# Minibinder mutations against a DUF4178 domain-containing protein

The target is a DUF4178 domain-containing protein: MSVWKRISNLFAKPEPPKAEKSMLHLNPGDICEVSLVTYEVVGRVHNRARNAVVLTLQDGNQVSYLHIEERETLQFGLYQAIDGRLDNPEEVPTILELDDITYHLEEQYFGHVTVMGRAPFRQGGEQHVWQYQSDDYHLLRVEWQDGRFMLYEGEEVITGDVKVIRAS

Starting binder: MERRLYRVIYEGKTYLAYLIDESEDGRLKFRPIDGGGIHRVYYNKKSEIYRIAYRESPNSIRMQRAKKEEVELVELV

All structures and binding effects described here are computed, and none is an experimental measurement.

1. Ile61Ala with Arg65Gln leaves the binder's predicted hold looser than that of the parent, here the starting design. On binder strand 6, Ala61 keeps the backbone pairing with target Ile95 and Glu97 and still meets Pro93, but no longer reaches Leu96. Gln65 adds a backbone hydrogen bond with target Asp99. Lost hydrophobic packing is the likely cost, though neither mutation is tested alone.

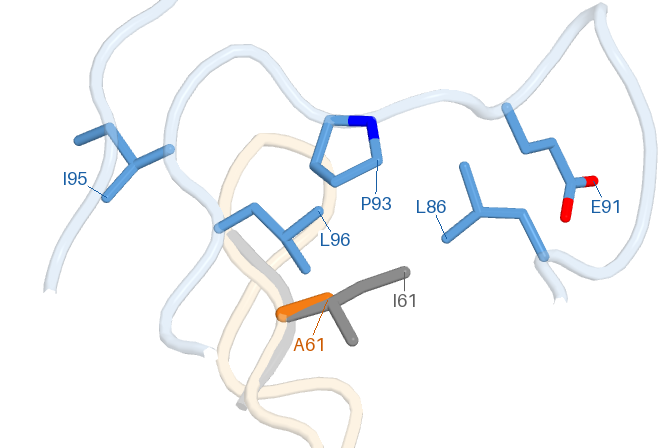
Ile61Ala, with the old side chain gray, the new one orange, and target residues including Pro93, Ile95 and Leu96 blue. Only one of the repeated predictions is pictured each time, with dashes for its possible hydrogen bonds; only those that persist from model to model count as bonds in the text.

2. Ser23Asp appears highly beneficial to predicted binding. Ser23, on binder strand 2, has no lasting partner, whereas the aspartate lies against target Arg85 and Arg148 and forms a salt bridge with Arg85. Binder Glu24 and Asp25 also settle against Arg148, with Glu24 gaining a salt bridge. A carboxylate seems to suit this positive patch and draw in the adjoining loop. This mutant becomes the parent.

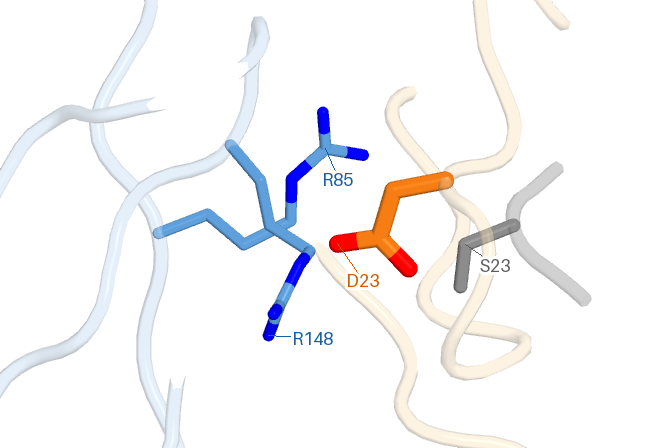
Ser23Asp beside target Arg85 and Arg148.

3. For modelled binding, Arg27Gln with Arg40Met is detrimental. Binder Arg27, on strand 3, hydrogen-bonds to the backbone of target Gly84 and Phe149, and glutamine keeps only the Gly84 link. Met40 touches target Asp87 but cannot replace the arginine's salt bridge. Either loss could matter.

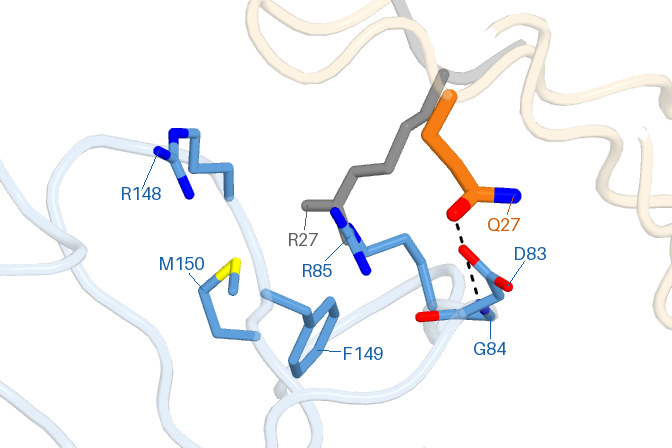
Arg27Gln near target Gly84, Arg85 and Phe149.

4. Given Tyr42Phe, predicted binding stays about level, and the parent keeps tyrosine. The ring, on binder strand 4, still rests on target Arg85 and Leu86. The hydroxyl's hydrogen bond to the target Asp87 backbone is gone, so it seems dispensable.

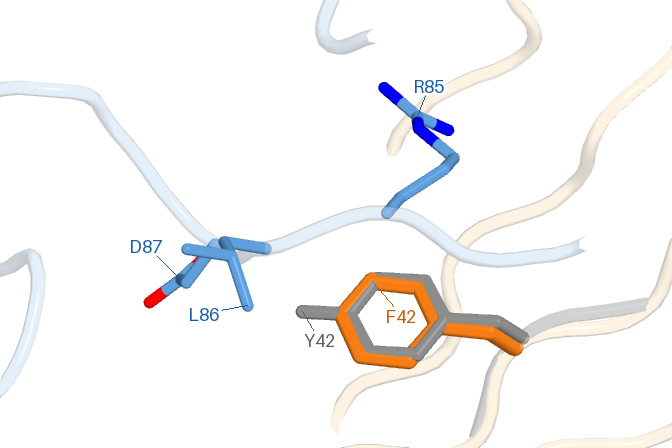
Tyr42Phe with target Arg85, Leu86 and Asp87.

5. Judged against the parent, Arg27Thr confers weaker predicted binding. The short threonine only grazes target Arg85 and reaches neither the Gly84 nor the Phe149 backbone. Arginine's long reach and hydrogen bonds apparently outweigh the drawback of sitting near two target arginines.

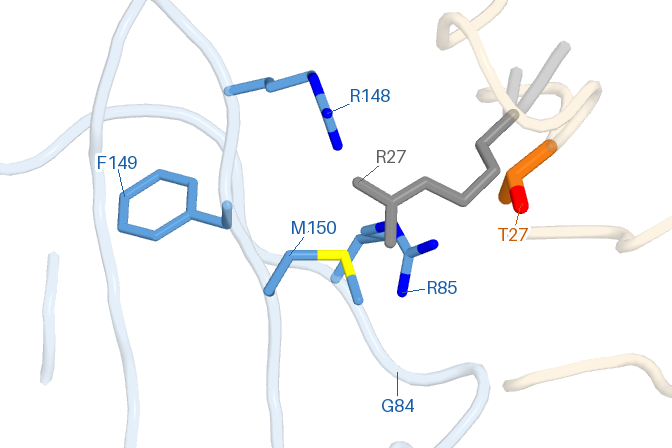
Arg27Thr with target Gly84, Arg85 and Phe149.

6. The Arg27Asp, Arg62Tyr mutant is predicted to bind far more weakly than the parent. Asp27 gains a salt bridge to target Arg85 but gives up the backbone hydrogen bonds, while binder Asp21 and Asp23 lose their own bridges to Arg85. Tyr62 lies on target Glu97, as the arginine does. Matching one charge locally seems a poor trade for the existing network.

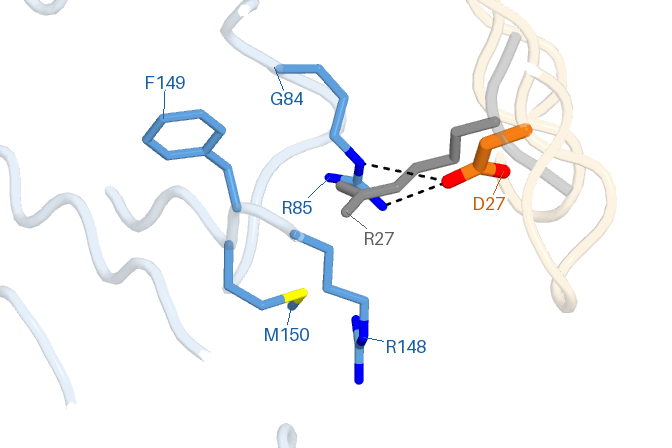
Arg27Asp near target Arg85, Arg148 and Phe149.

7. Tyr42Ile leaves the modelled hold much looser than the parent's. Isoleucine touches target Gly84 and Arg85 but loses Leu86 and the Asp87 hydrogen bond, and binder residues 23 to 25 stop packing against target Arg148. Since phenylalanine is tolerated, the missing aromatic ring is the probable cause.

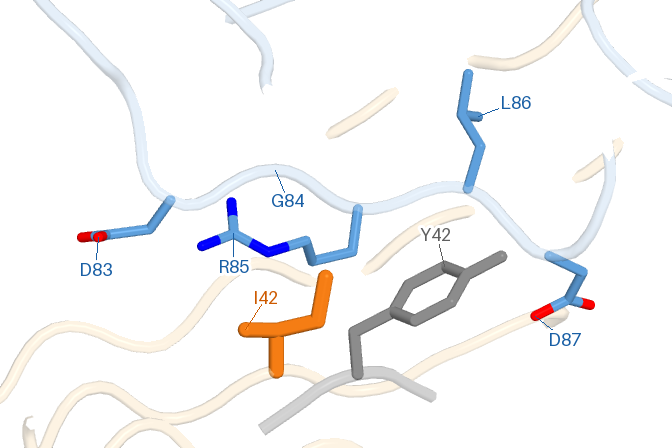
Tyr42Ile beside target Gly84, Arg85 and Leu86.

8. Arg51Ile appears inconsequential for predicted binding and is not kept. On binder strand 5, Arg51 hydrogen-bonds to the backbone of target Asp83 and forms a salt bridge with Asp99. Isoleucine instead rests against target Asp83 and Gly84, which may make up for the lost polar contacts.

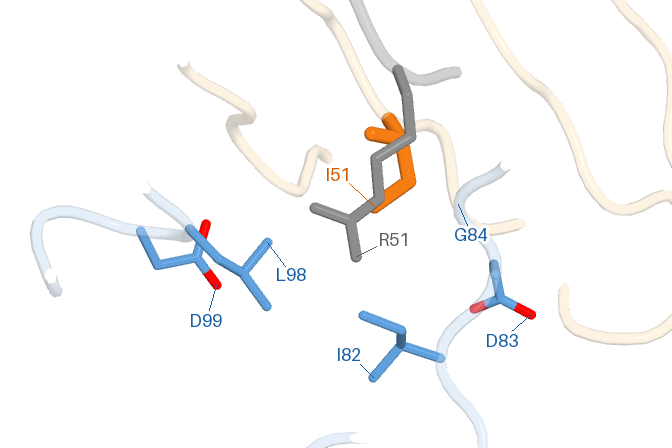
Arg51Ile with target Asp83, Gly84 and Asp99.

9. For computed binding, Ser60Tyr is neutral. Both residues contact target Ile95 from binder strand 6, and tyrosine adds a hydrogen bond to target Glu97. That bond may do little more than replace one to water. The parent keeps serine.

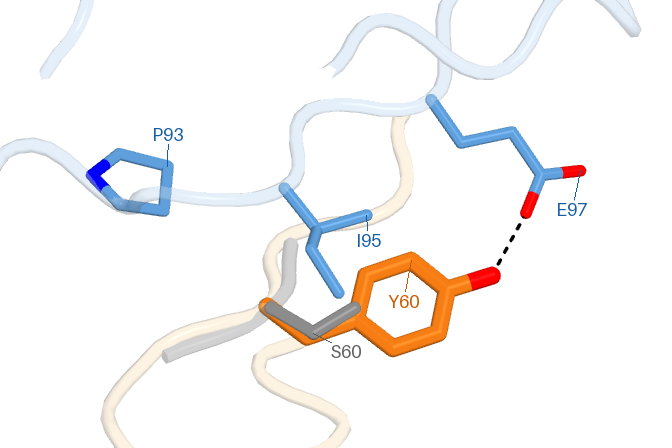
Ser60Tyr near target Pro93, Ile95 and Glu97.

10. Given Asp25Glu, expected binding stays level and the parent is unchanged. Either acid in this binder loop lies against target Arg148 and pairs with its charge, so the extra methylene seems to offer nothing new.

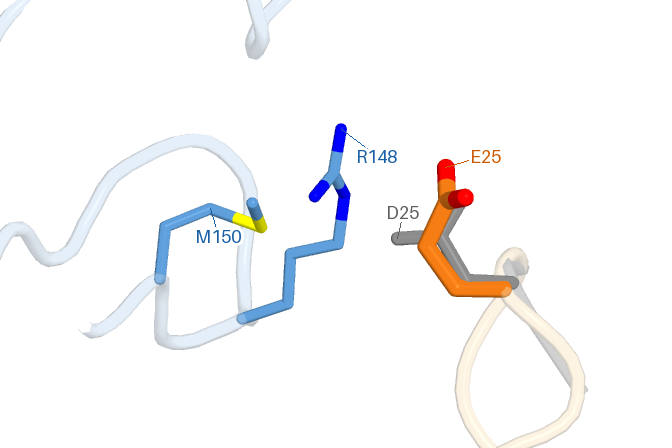
Asp25Glu beside target Arg148 and Met150.

11. Compared with the parent, Arg27His with Arg62Leu confers diminished predicted binding. His27 touches and hydrogen-bonds to target Arg85 but misses the Gly84 and Phe149 backbones. Leu62 preserves the contact with target Glu97, which makes position 27 the likelier source of the loss.

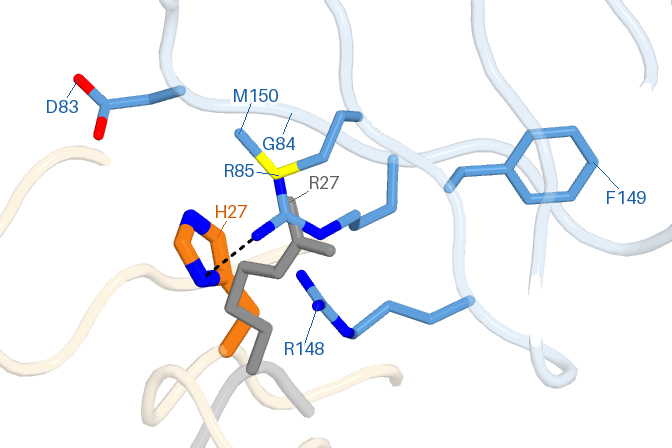
Arg27His with target Gly84, Arg85 and Phe149.

12. The Asp23Ser, Asp25Pro mutant falls far below the parent in modelled binding. Neither new residue keeps a stable target contact, so the salt bridges from these positions to target Arg85 and Arg148 disappear. This fits the earlier gain from Asp23, although proline may also distort the loop.

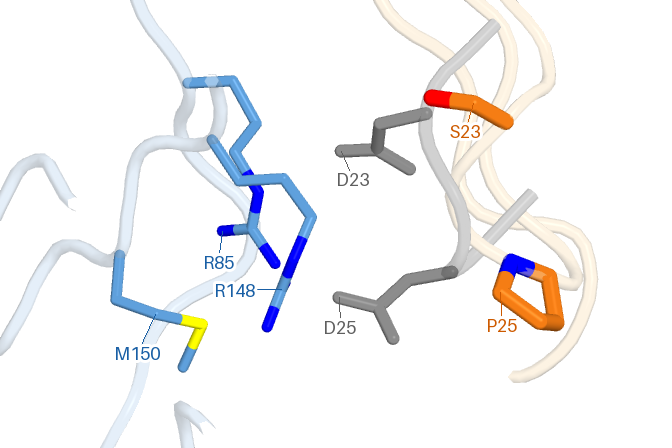
Asp23Ser and Asp25Pro near target Arg85 and Arg148.

13. Asp25Leu with Asn44Trp leaves the predicted hold about as it was. Leu25 stays against target Arg148 without a salt bridge, and Trp44, on binder strand 4, replaces a hydrogen bond to target Asp83 with packing. Neither polar contact looks essential, though opposing effects could cancel. Neither mutation is carried forward from this mutant.

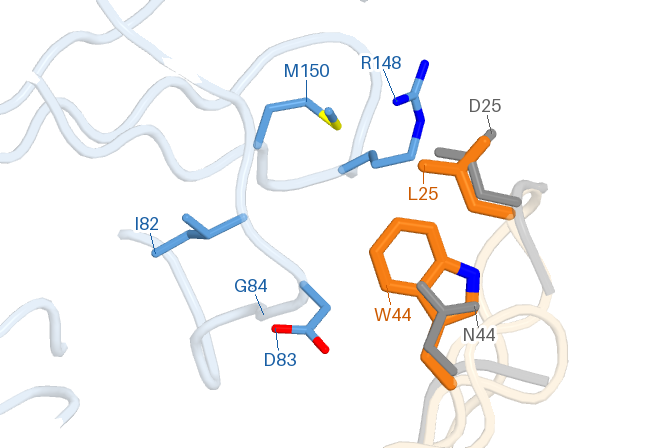
Asp25Leu and Asn44Trp with target Asp83 and Arg148.

14. Asp23Gly with Glu24Asp appears severely detrimental to predicted binding. Glycine has no side chain to offer target Arg85 or Arg148, and the shorter acid at binder position 24 no longer engages Arg148. Binder Asp25 loses that arginine too, suggesting that these loop contacts depend on one another.

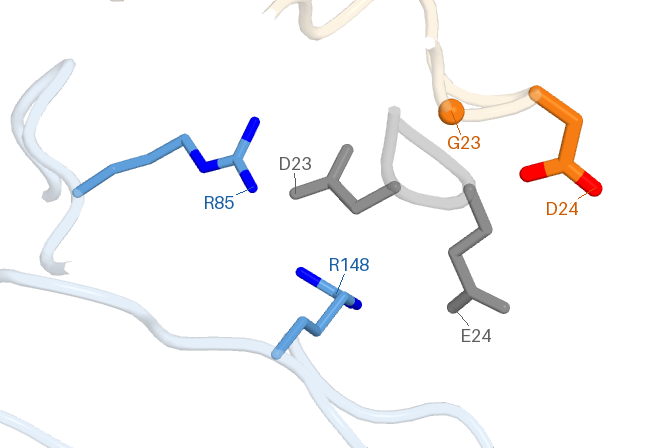
Asp23Gly and Glu24Asp beside target Arg85 and Arg148.

15. For modelled binding, Asp23Trp is strongly detrimental. Tryptophan covers target Arg85, Arg148 and Phe149 but cannot form a salt bridge, and binder Glu24 loses its hold on Arg148. Bulk seems no substitute for a small, charged side chain here.

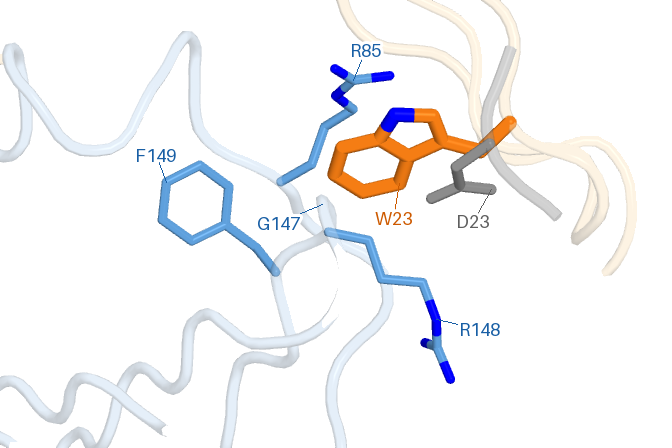
Asp23Trp with target Arg85, Arg148 and Phe149.

16. Given Asp25Leu and Lys29Ile, predicted binding rises. On binder strand 3, Lys29 forms a salt bridge and a hydrogen bond with target Asp87 but sits near the like charge of Arg85. Isoleucine rests on both without that repulsion, while Leu25 stays against target Arg148. Leu25 brings no evident gain in mutant 13, so Ile29 may matter more, but it is never isolated. Both mutations join the parent.

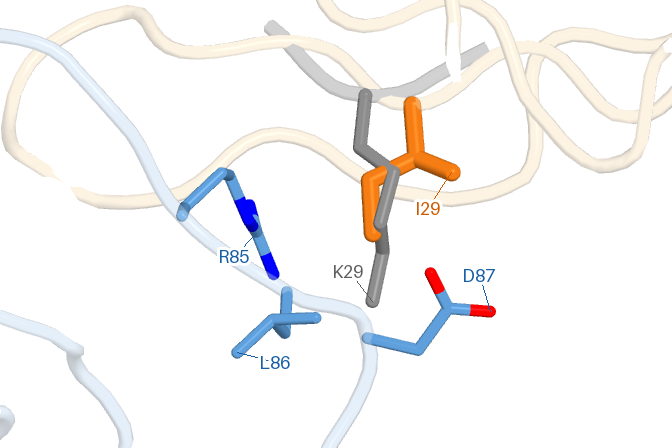
Lys29Ile beside target Arg85, Leu86 and Asp87.

17. Against this new parent, Arg40Asn with Arg51Asn confers weaker computed binding. Asn40 offers target Asp87 a hydrogen bond in place of packing and a salt bridge. Asn51 scarcely reaches the target, losing the links to Asp83 and Asp99 without the packing that isoleucine supplies there. The cost cannot be assigned to either mutation alone.

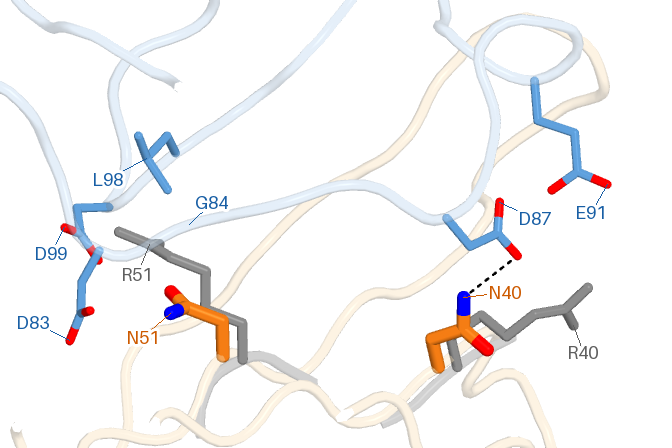
Arg51Asn and Arg40Asn near target Asp83, Asp87 and Asp99.

18. The Tyr42Met, Arg62Gln mutant greatly underperforms the parent in predicted binding. Met42 still meets target Arg85 but loses Leu86 and the hydrogen bond to Asp87, while Gln62 keeps the contact with target Glu97. As with Tyr42Ile, loss of the ring is the likely explanation.

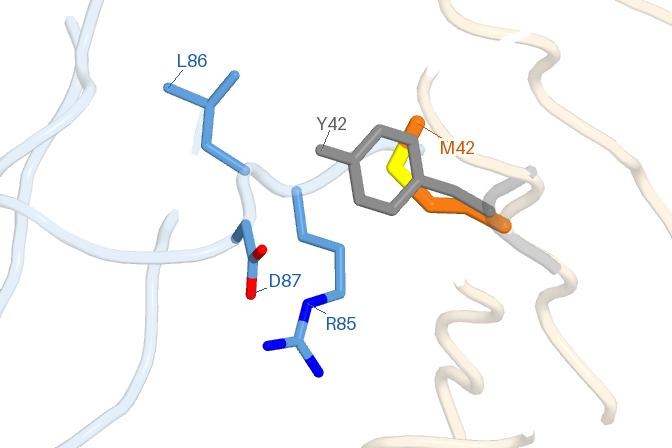
Tyr42Met with target Arg85, Leu86 and Asp87.

The best design carries Ser23Asp, Asp25Leu and Lys29Ile. Its interface is modelled with confidence, and it is predicted to bind far better than the starting design.

Final binder: MERRLYRVIYEGKTYLAYLIDEDELGRLIFRPIDGGGIHRVYYNKKSEIYRIAYRESPNSIRMQRAKKEEVELVELV

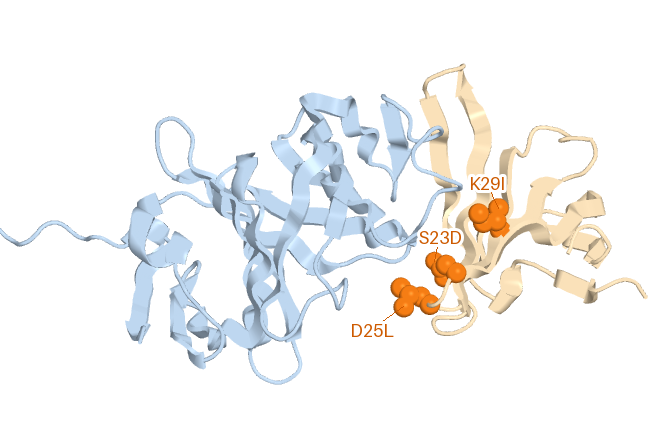
The final complex, with the target pale blue, the binder pale orange and the side chains that differ from the start as orange spheres.

The predictions favor a binder that surrounds target Arg85 and Arg148. This means aspartate at binder position 23, flanked by Asp21 and Glu24, with arginine at 27 to reach the target backbone and an aromatic ring at 42 to cover target Arg85 and Leu86. Leucine at binder position 25 and isoleucine at 29 are favored as a pair.

Elsewhere, binder strand 6 pairs with the backbone of target Ile95 and Glu97, and hydrophobic Ile61 and Met63 cover target Pro93 and the nearby leucines. Binder Arg40 and Arg51 meet target Asp87 and Asp99, although isoleucine also serves at 51. The predictions argue against removing the acid at 23, shortening Arg27 or losing the ring at 42. On the weaker evidence of double mutants, they also discourage shrinking Glu24 or Ile61 and replacing Arg40.